# Designing a minibinder against TsaE

The target was the bacterial tRNA threonylcarbamoyladenosine biosynthesis protein TsaE.

Target sequence: MKLSKKSIVKNLDDLKEIASAFIDTLTPLEQRATIVALKGNLGAGKTTFTQQVAHYLEVKEIVTSPTFVLEKIYRLNHKKFDFLIHIDAYRLESSRELEVLGWREIIENPKNLIMLEWPERVQEILPENMQIISLTFIDETTREITIN

Starting binder, 93 residues: MEVITRFLIRSAEELEKFIEELKEEFPEEIIELLKEAVEEMEENEYRIHIEYEEKDDGKIFRVVYFDPDFEPLEVRELREKKGAIHIKLERRR

All structures and binding effects described here were computed, and none was measured.

## The paired strands and nearby side chains

Trial 1 combined Glu2→Leu and His49→Arg in the binder. Glu2 had made a backbone hydrogen bond with target Arg75, and His49 had rested on target Val100 and Leu101. For this binder, the pair was predicted to help binding, and the variant became the current lead. Leu2 packed on target Lys72 and Tyr74, while Arg49 kept the histidine's contacts and hydrogen-bonded to Val100's backbone. Strand pairing also shifted, with binder Met1 and Val3 bonding to target Arg75 and Ile73. Either change could have been responsible.

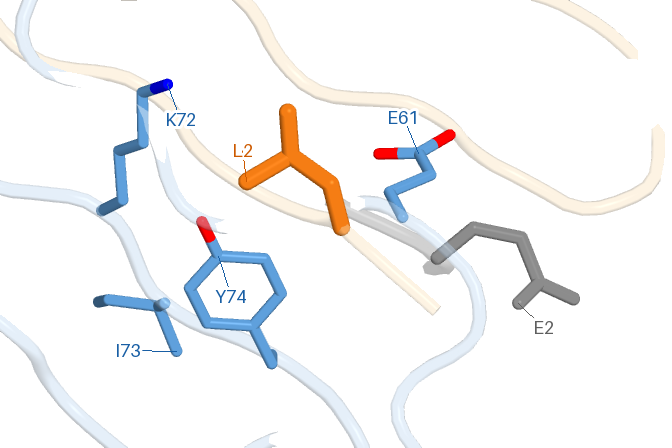
Glu2→Leu near target Glu61, Lys72, Ile73 and Tyr74, with the old binder laid onto the new pose (old side chain gray, new orange, target blue). In every panel, a dashed line is a polar contact in that particular model; the text counts only contacts that most of the models share.

Trial 2 tested Arg6→Gln and Phe70→Ile. Arg6 had salt-bridged target Glu71 and both packed on target Leu101 and hydrogen-bonded to its backbone. Phe70 had covered target Arg96, Glu97 and Val100. All told, the variant was predicted to bind more weakly. Gln6 kept the strand pairing and a hydrogen bond to Glu71 but lost the salt bridge and Leu101, while Ile70 only grazed the target. Both losses plausibly mattered.

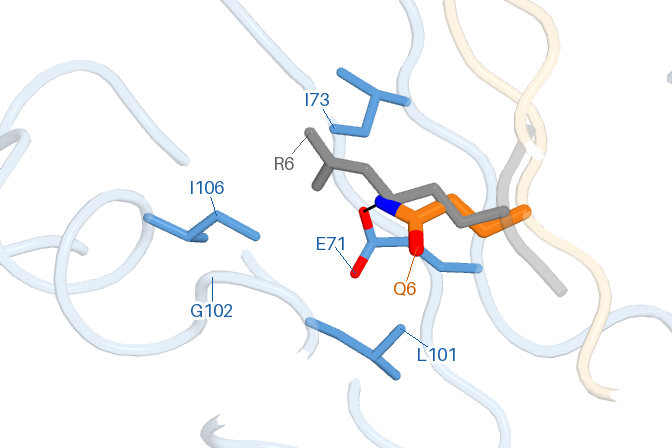
Arg6→Gln beside target Glu71, Ile73 and Leu101.

## The first helix and first strand

Trial 3 made Glu21→Ala, at a helix residue that had brushed target Thr67 and Phe68. Neither the current lead nor the variant emerged as the better predicted binder. Ala21 still skimmed Phe68, suggesting that the glutamate had contributed little.

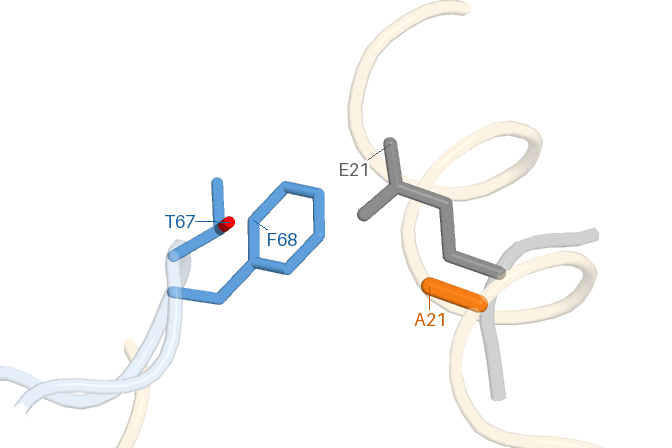
Glu21→Ala near target Thr67 and Phe68.

Trial 4 tried Phe18→Tyr, where the helix had packed on target Phe68. For predicted binding, the change was inconsequential. Tyr18 kept that packing and added a hydrogen bond to target Arg91, which perhaps only replaced bonds to water.

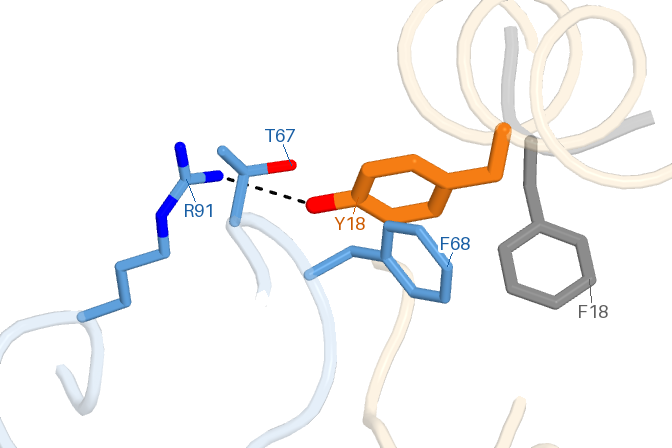
Phe18→Tyr with target Thr67, Phe68 and Arg91.

Trial 5 introduced Ile4→Tyr. The isoleucine had met target Ile73 through both backbone hydrogen bonding and packing. Placed in the current lead, tyrosine seemed unfavorable to modelled binding. Both interactions survived, so the contacts did not explain the result, though β-branched isoleucine may have fitted this strand site better.

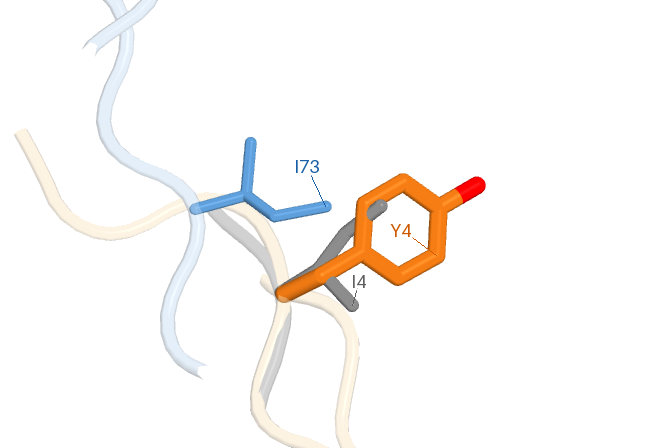
Ile4→Tyr against target Ile73.

Trial 6 paired Leu2→Lys with Glu21→Lys. Leu2 had lain on target Lys72 and Tyr74, and Glu21 had made only glancing contact. Predicted binding was preserved. Lys2 traded the packing for a backbone bond with target Arg75, and Lys21 leaned on target Phe68. Leucine was apparently not essential at position 2.

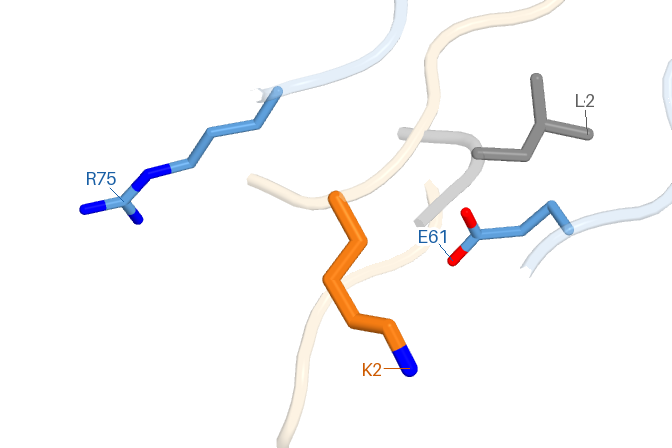
Leu2→Lys near target Glu61 and Arg75, with the old binder laid onto the new pose.

## Around target Leu101 and Phe68

Trial 7 combined Glu21→Phe, at the same marginal helix site, with Arg49→Val. Arg49 had packed on target Val100 and Leu101 and bonded to Val100's backbone. For this binder, the pair was computed to be binding-neutral. Phe21 reached target Ser65 and Phe68, while Val49 retained only Leu101. A gain may have offset a loss, or neither mattered much.

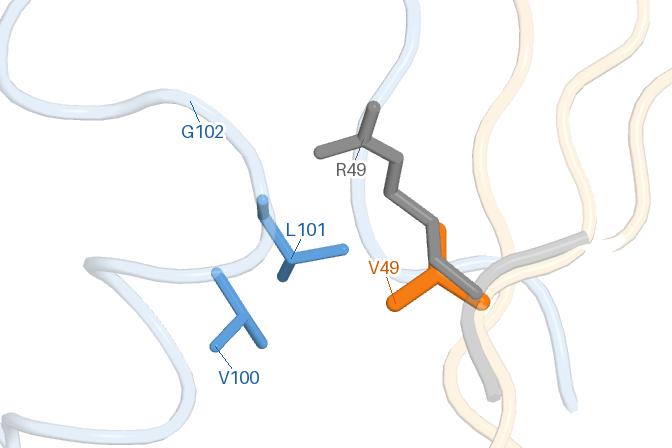
Arg49→Val beside target Val100, Leu101 and Gly102.

Trial 8 tested Leu2→Ile and Arg6→Thr, replacing the residue on target Lys72 and Tyr74 and the one spanning target Glu71 and Leu101. Overall, the variant was expected to bind more weakly. Ile2 bonded to target Arg75's backbone, as the tolerated lysine had, which made position 6 the likelier cause. Thr6 still touched Leu101 but, like glutamine, lacked the salt bridge and the hydrogen bond to Leu101's backbone.

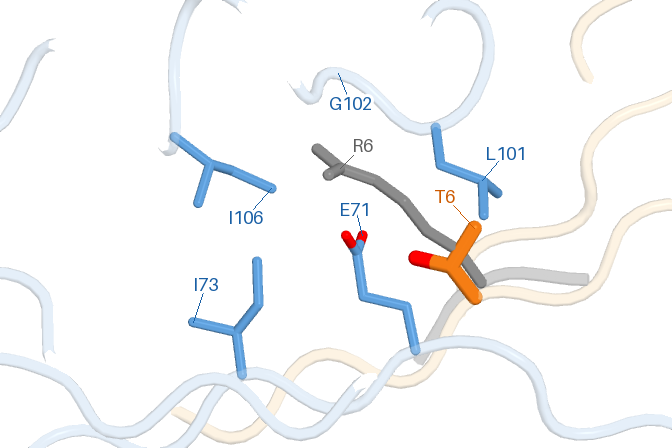
Arg6→Thr beside target Glu71, Ile73 and Leu101.

Trial 9 made Phe7→Gly, removing a ring that had packed on target Phe68 and Val69. Of the two designs, the better predicted binder was the variant, which became the current lead. Gly7 only lightly touched target residues 68–70 and Leu101, and binder Leu2 gained contact with target Glu61. The contacts offered no clear explanation, but losing the ring may have relieved crowding.

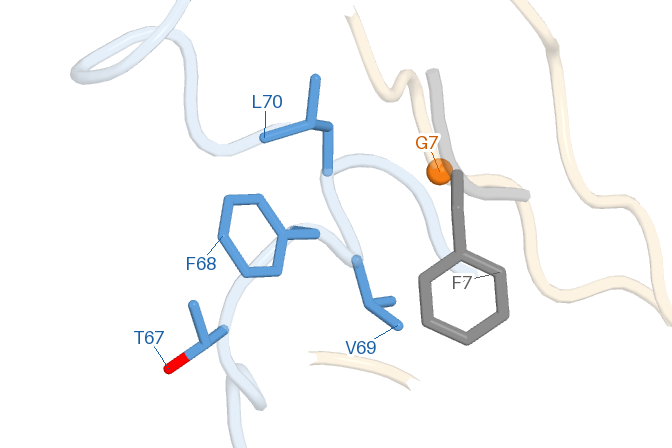
Phe7→Gly along target Thr67, Phe68, Val69 and Leu70.

## The second strand and the loop around Phe70

Trial 10 tried Glu54→Ile, at a second-strand position with no consistent target contact. The change made no real difference to predicted binding. Ile54 also stayed clear of the target, which probably explained why.

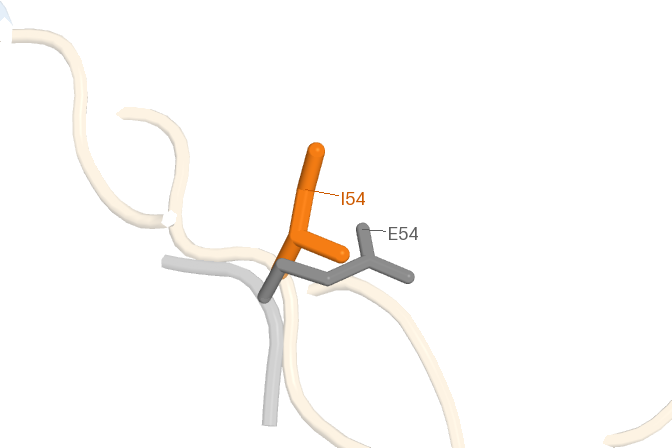
Glu54→Ile, with no target residue close enough to draw.

Trial 11 introduced Pro68→Glu in a binder loop, where the proline had no lasting target contact. In the current lead, this seemed inconsequential for computed binding. Glu68 found no partner either, so its charge presumably went unused.

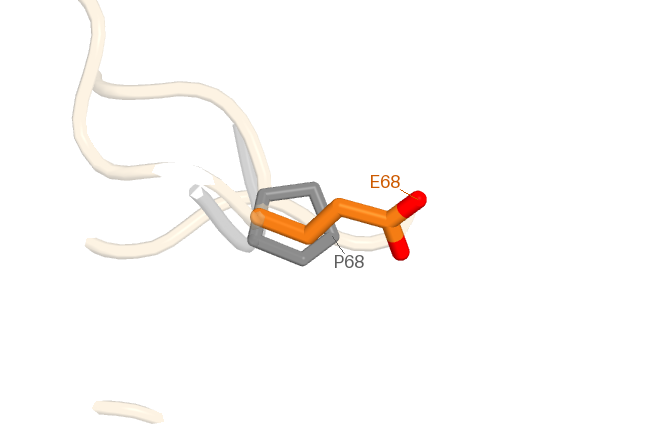
Pro68→Glu, with no target residue within drawing range.

Trial 12 paired Leu22→Met with Phe70→Val. Leu22 had no regular target contact, whereas Phe70 had packed on target Arg96, Glu97 and Val100 and bonded to Arg96 through its backbone. Predicted binding was impaired. Met22 reached target Pro66, but Val70 lost hold of the target, probably the more important effect.

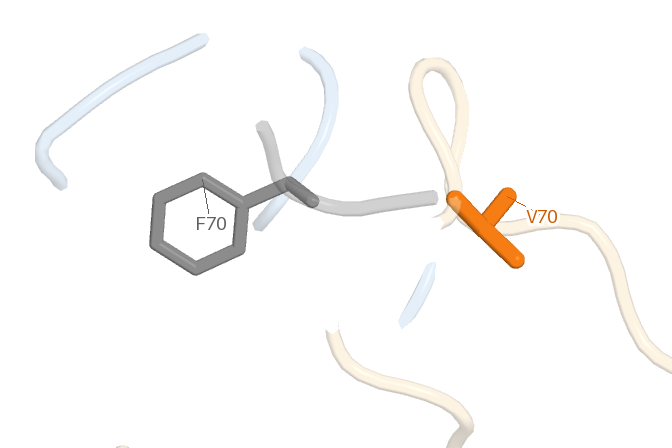
Phe70→Val, with the old binder laid onto the new pose and no target residue near enough to draw.

Trial 13 combined Leu8→Phe, Glu14→Ser, Asp69→Asn and Phe70→Glu. Leu8 had paired with target Phe68's backbone and packed on target Glu97, and Glu14 had touched Phe68. Asp69 had grazed target Arg96, part of the patch under Phe70. For this binder, the set was predicted to hinder binding severely. Phe8 packed on Glu97 and Val100 but lost the backbone bond, Ser14 lost contact, and Asn69 changed little. Glu70 salt-bridged Arg96 but left Glu97 and Val100. The new ion pair apparently could not compensate, though no single change could be blamed.

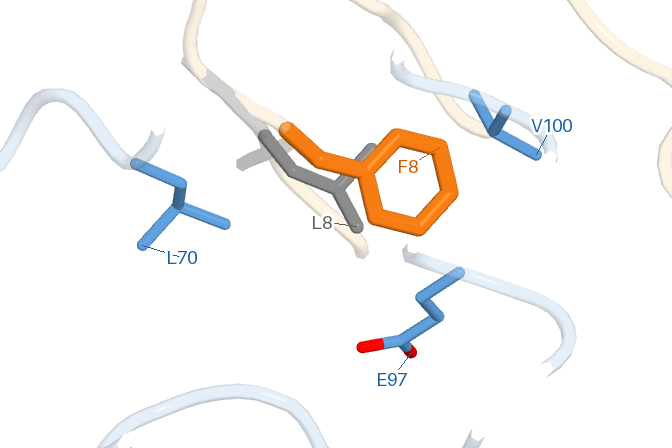
Leu8→Phe among target Leu70, Glu97 and Val100.

Trial 14 made Phe70→Val alone, again removing the ring from target Arg96, Glu97 and Val100. All told, the variant bound more weakly in the prediction. Val70 kept no stable contact, suggesting that a short, branched side chain could not span this helix surface. That loss could also account for trial 12.

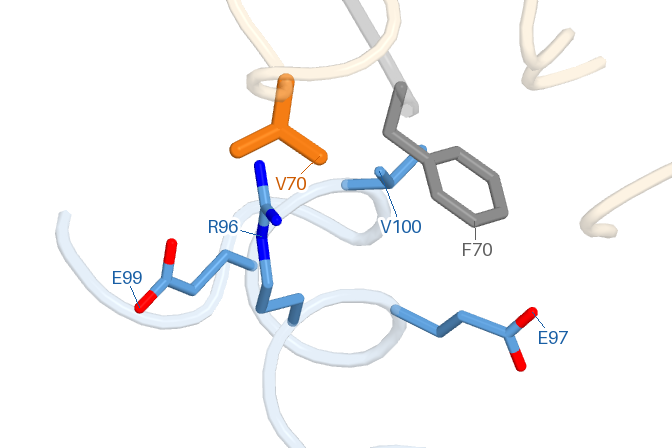
Phe70→Val near target Arg96, Glu97 and Val100.

Trial 15 tested Arg10→Val and Phe70→Tyr. Arg10 had salt-bridged target Glu93 and Glu97 and bonded to target Arg91's backbone, while Phe70 had covered its usual patch. Neither design was the stronger predicted binder. Val10 scarcely reached Glu97, while Tyr70 packed on Glu97 and Val100 and hydrogen-bonded to Glu97. An aromatic ring seemed sufficient at position 70. Arg10's salt bridges were either dispensable or offset by the tyrosine.

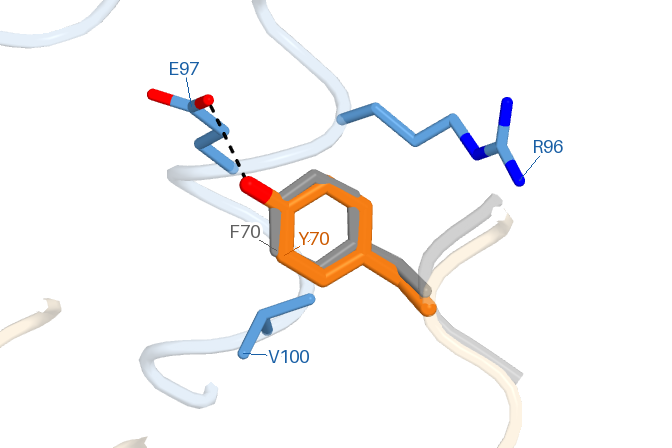
Phe70→Tyr against target Arg96, Glu97 and Val100.

## The binder's sheet and outlying positions

Trial 16 combined Thr5→Tyr, Ala37→Gly, Arg47→Thr and Glu54→Ile. Only Thr5 had steadily touched the target, at Val69 and Lys72. For predicted binding, the set was beneficial, and all four changes entered the current lead. Tyr5 kept both contacts and extended to target Ser65, Thr47 packed on target Val100, and Gly37 and Ile54 remained off the interface. Since Glu54→Ile alone had been neutral, the new packing at positions 5 and 47 was a plausible cause, though neither was isolated.

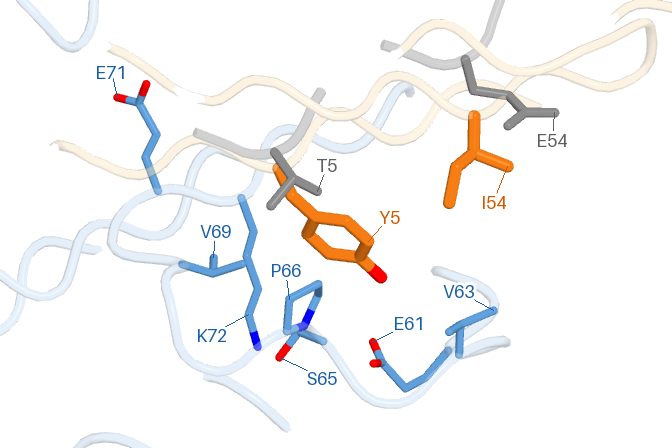
Thr5→Tyr and Glu54→Ile, with target residues including Ser65, Val69 and Lys72.

Trial 17 tried Arg79→Lys, on the fourth strand and without persistent target contact. The change seemed immaterial to modelled binding. Lys79 kept the charge and also stayed off the interface, likely leaving the target's surroundings unchanged.

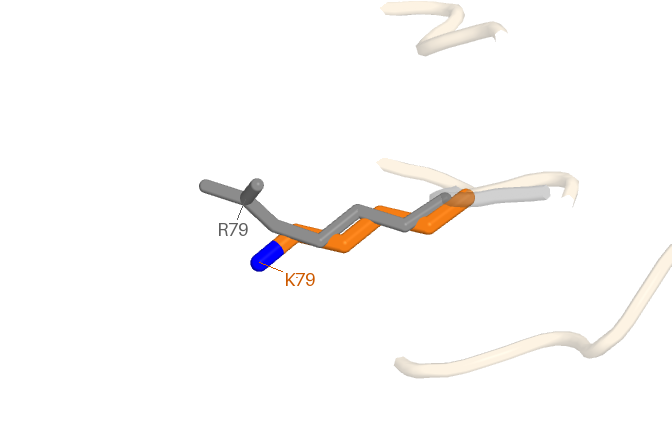
Arg79→Lys, with no target residue near enough to show.

Trial 18 paired Val3→Ala with Pro68→Glu. Val3 had packed on target Tyr74, and Pro68 had been out of contact. Computed binding was preserved. Ala3 still reached Tyr74 and Glu68 remained unpartnered, so a methyl group appeared adequate at position 3.

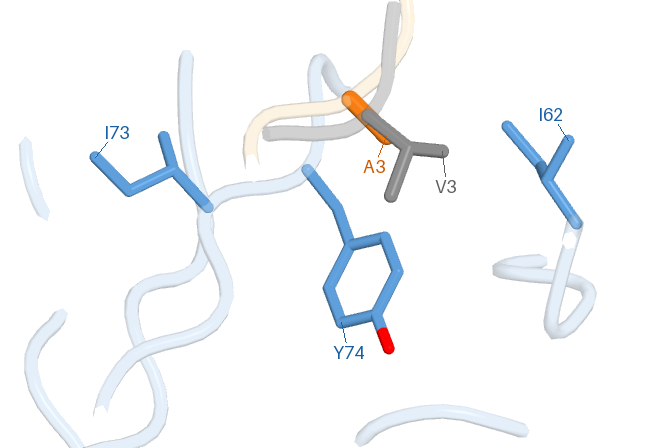
Val3→Ala beside target Ile62, Ile73 and Tyr74.

## The resulting design

The best design came from trial 16 and carried Glu2→Leu, Thr5→Tyr, Phe7→Gly, Ala37→Gly, Arg47→Thr, His49→Arg and Glu54→Ile. It was predicted to bind far better than the starting binder, with a confidently modelled interface.

Final sequence: MLVIYRGLIRSAEELEKFIEELKEEFPEEIIELLKEGVEEMEENEYTIRIEYEIKDDGKIFRVVYFDPDFEPLEVRELREKKGAIHIKLERRR

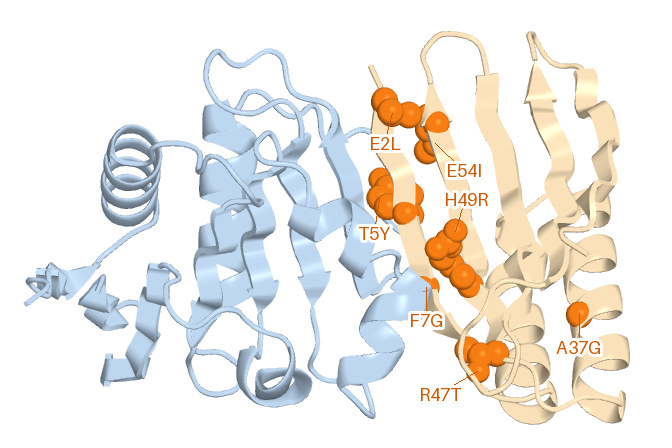
The whole final complex, with the target pale blue, the binder pale orange and side chains that differ from the start as orange spheres.

## What TsaE wants from a binder

The predictions favored a binder strand paired with target residues 70–75 through the backbone of positions 2, 4 and 6. Along it, they preferred isoleucine to tyrosine at position 4 and glycine to phenylalanine at 7. Position 6 appeared to need arginine's length and charge to reach target Glu71 and Leu101, although its replacements always came with another change.

Beside the strand, the predictions favored an aromatic ring at binder position 70, lying on the target helix at Glu97 and Val100. Binder Tyr5, Thr47 and Arg49 added contacts in improved designs, without individual evidence of benefit, and either aromatic residue tried at 18 packed on target Phe68. Positions 2, 3 and 21 were tolerant, as were the off-interface positions 54, 68 and 79.

Besides bulky rings at 4 and 7, the predictions argued against glutamine or threonine at 6 and against valine at 70, where isoleucine and glutamate also appeared only in weaker designs.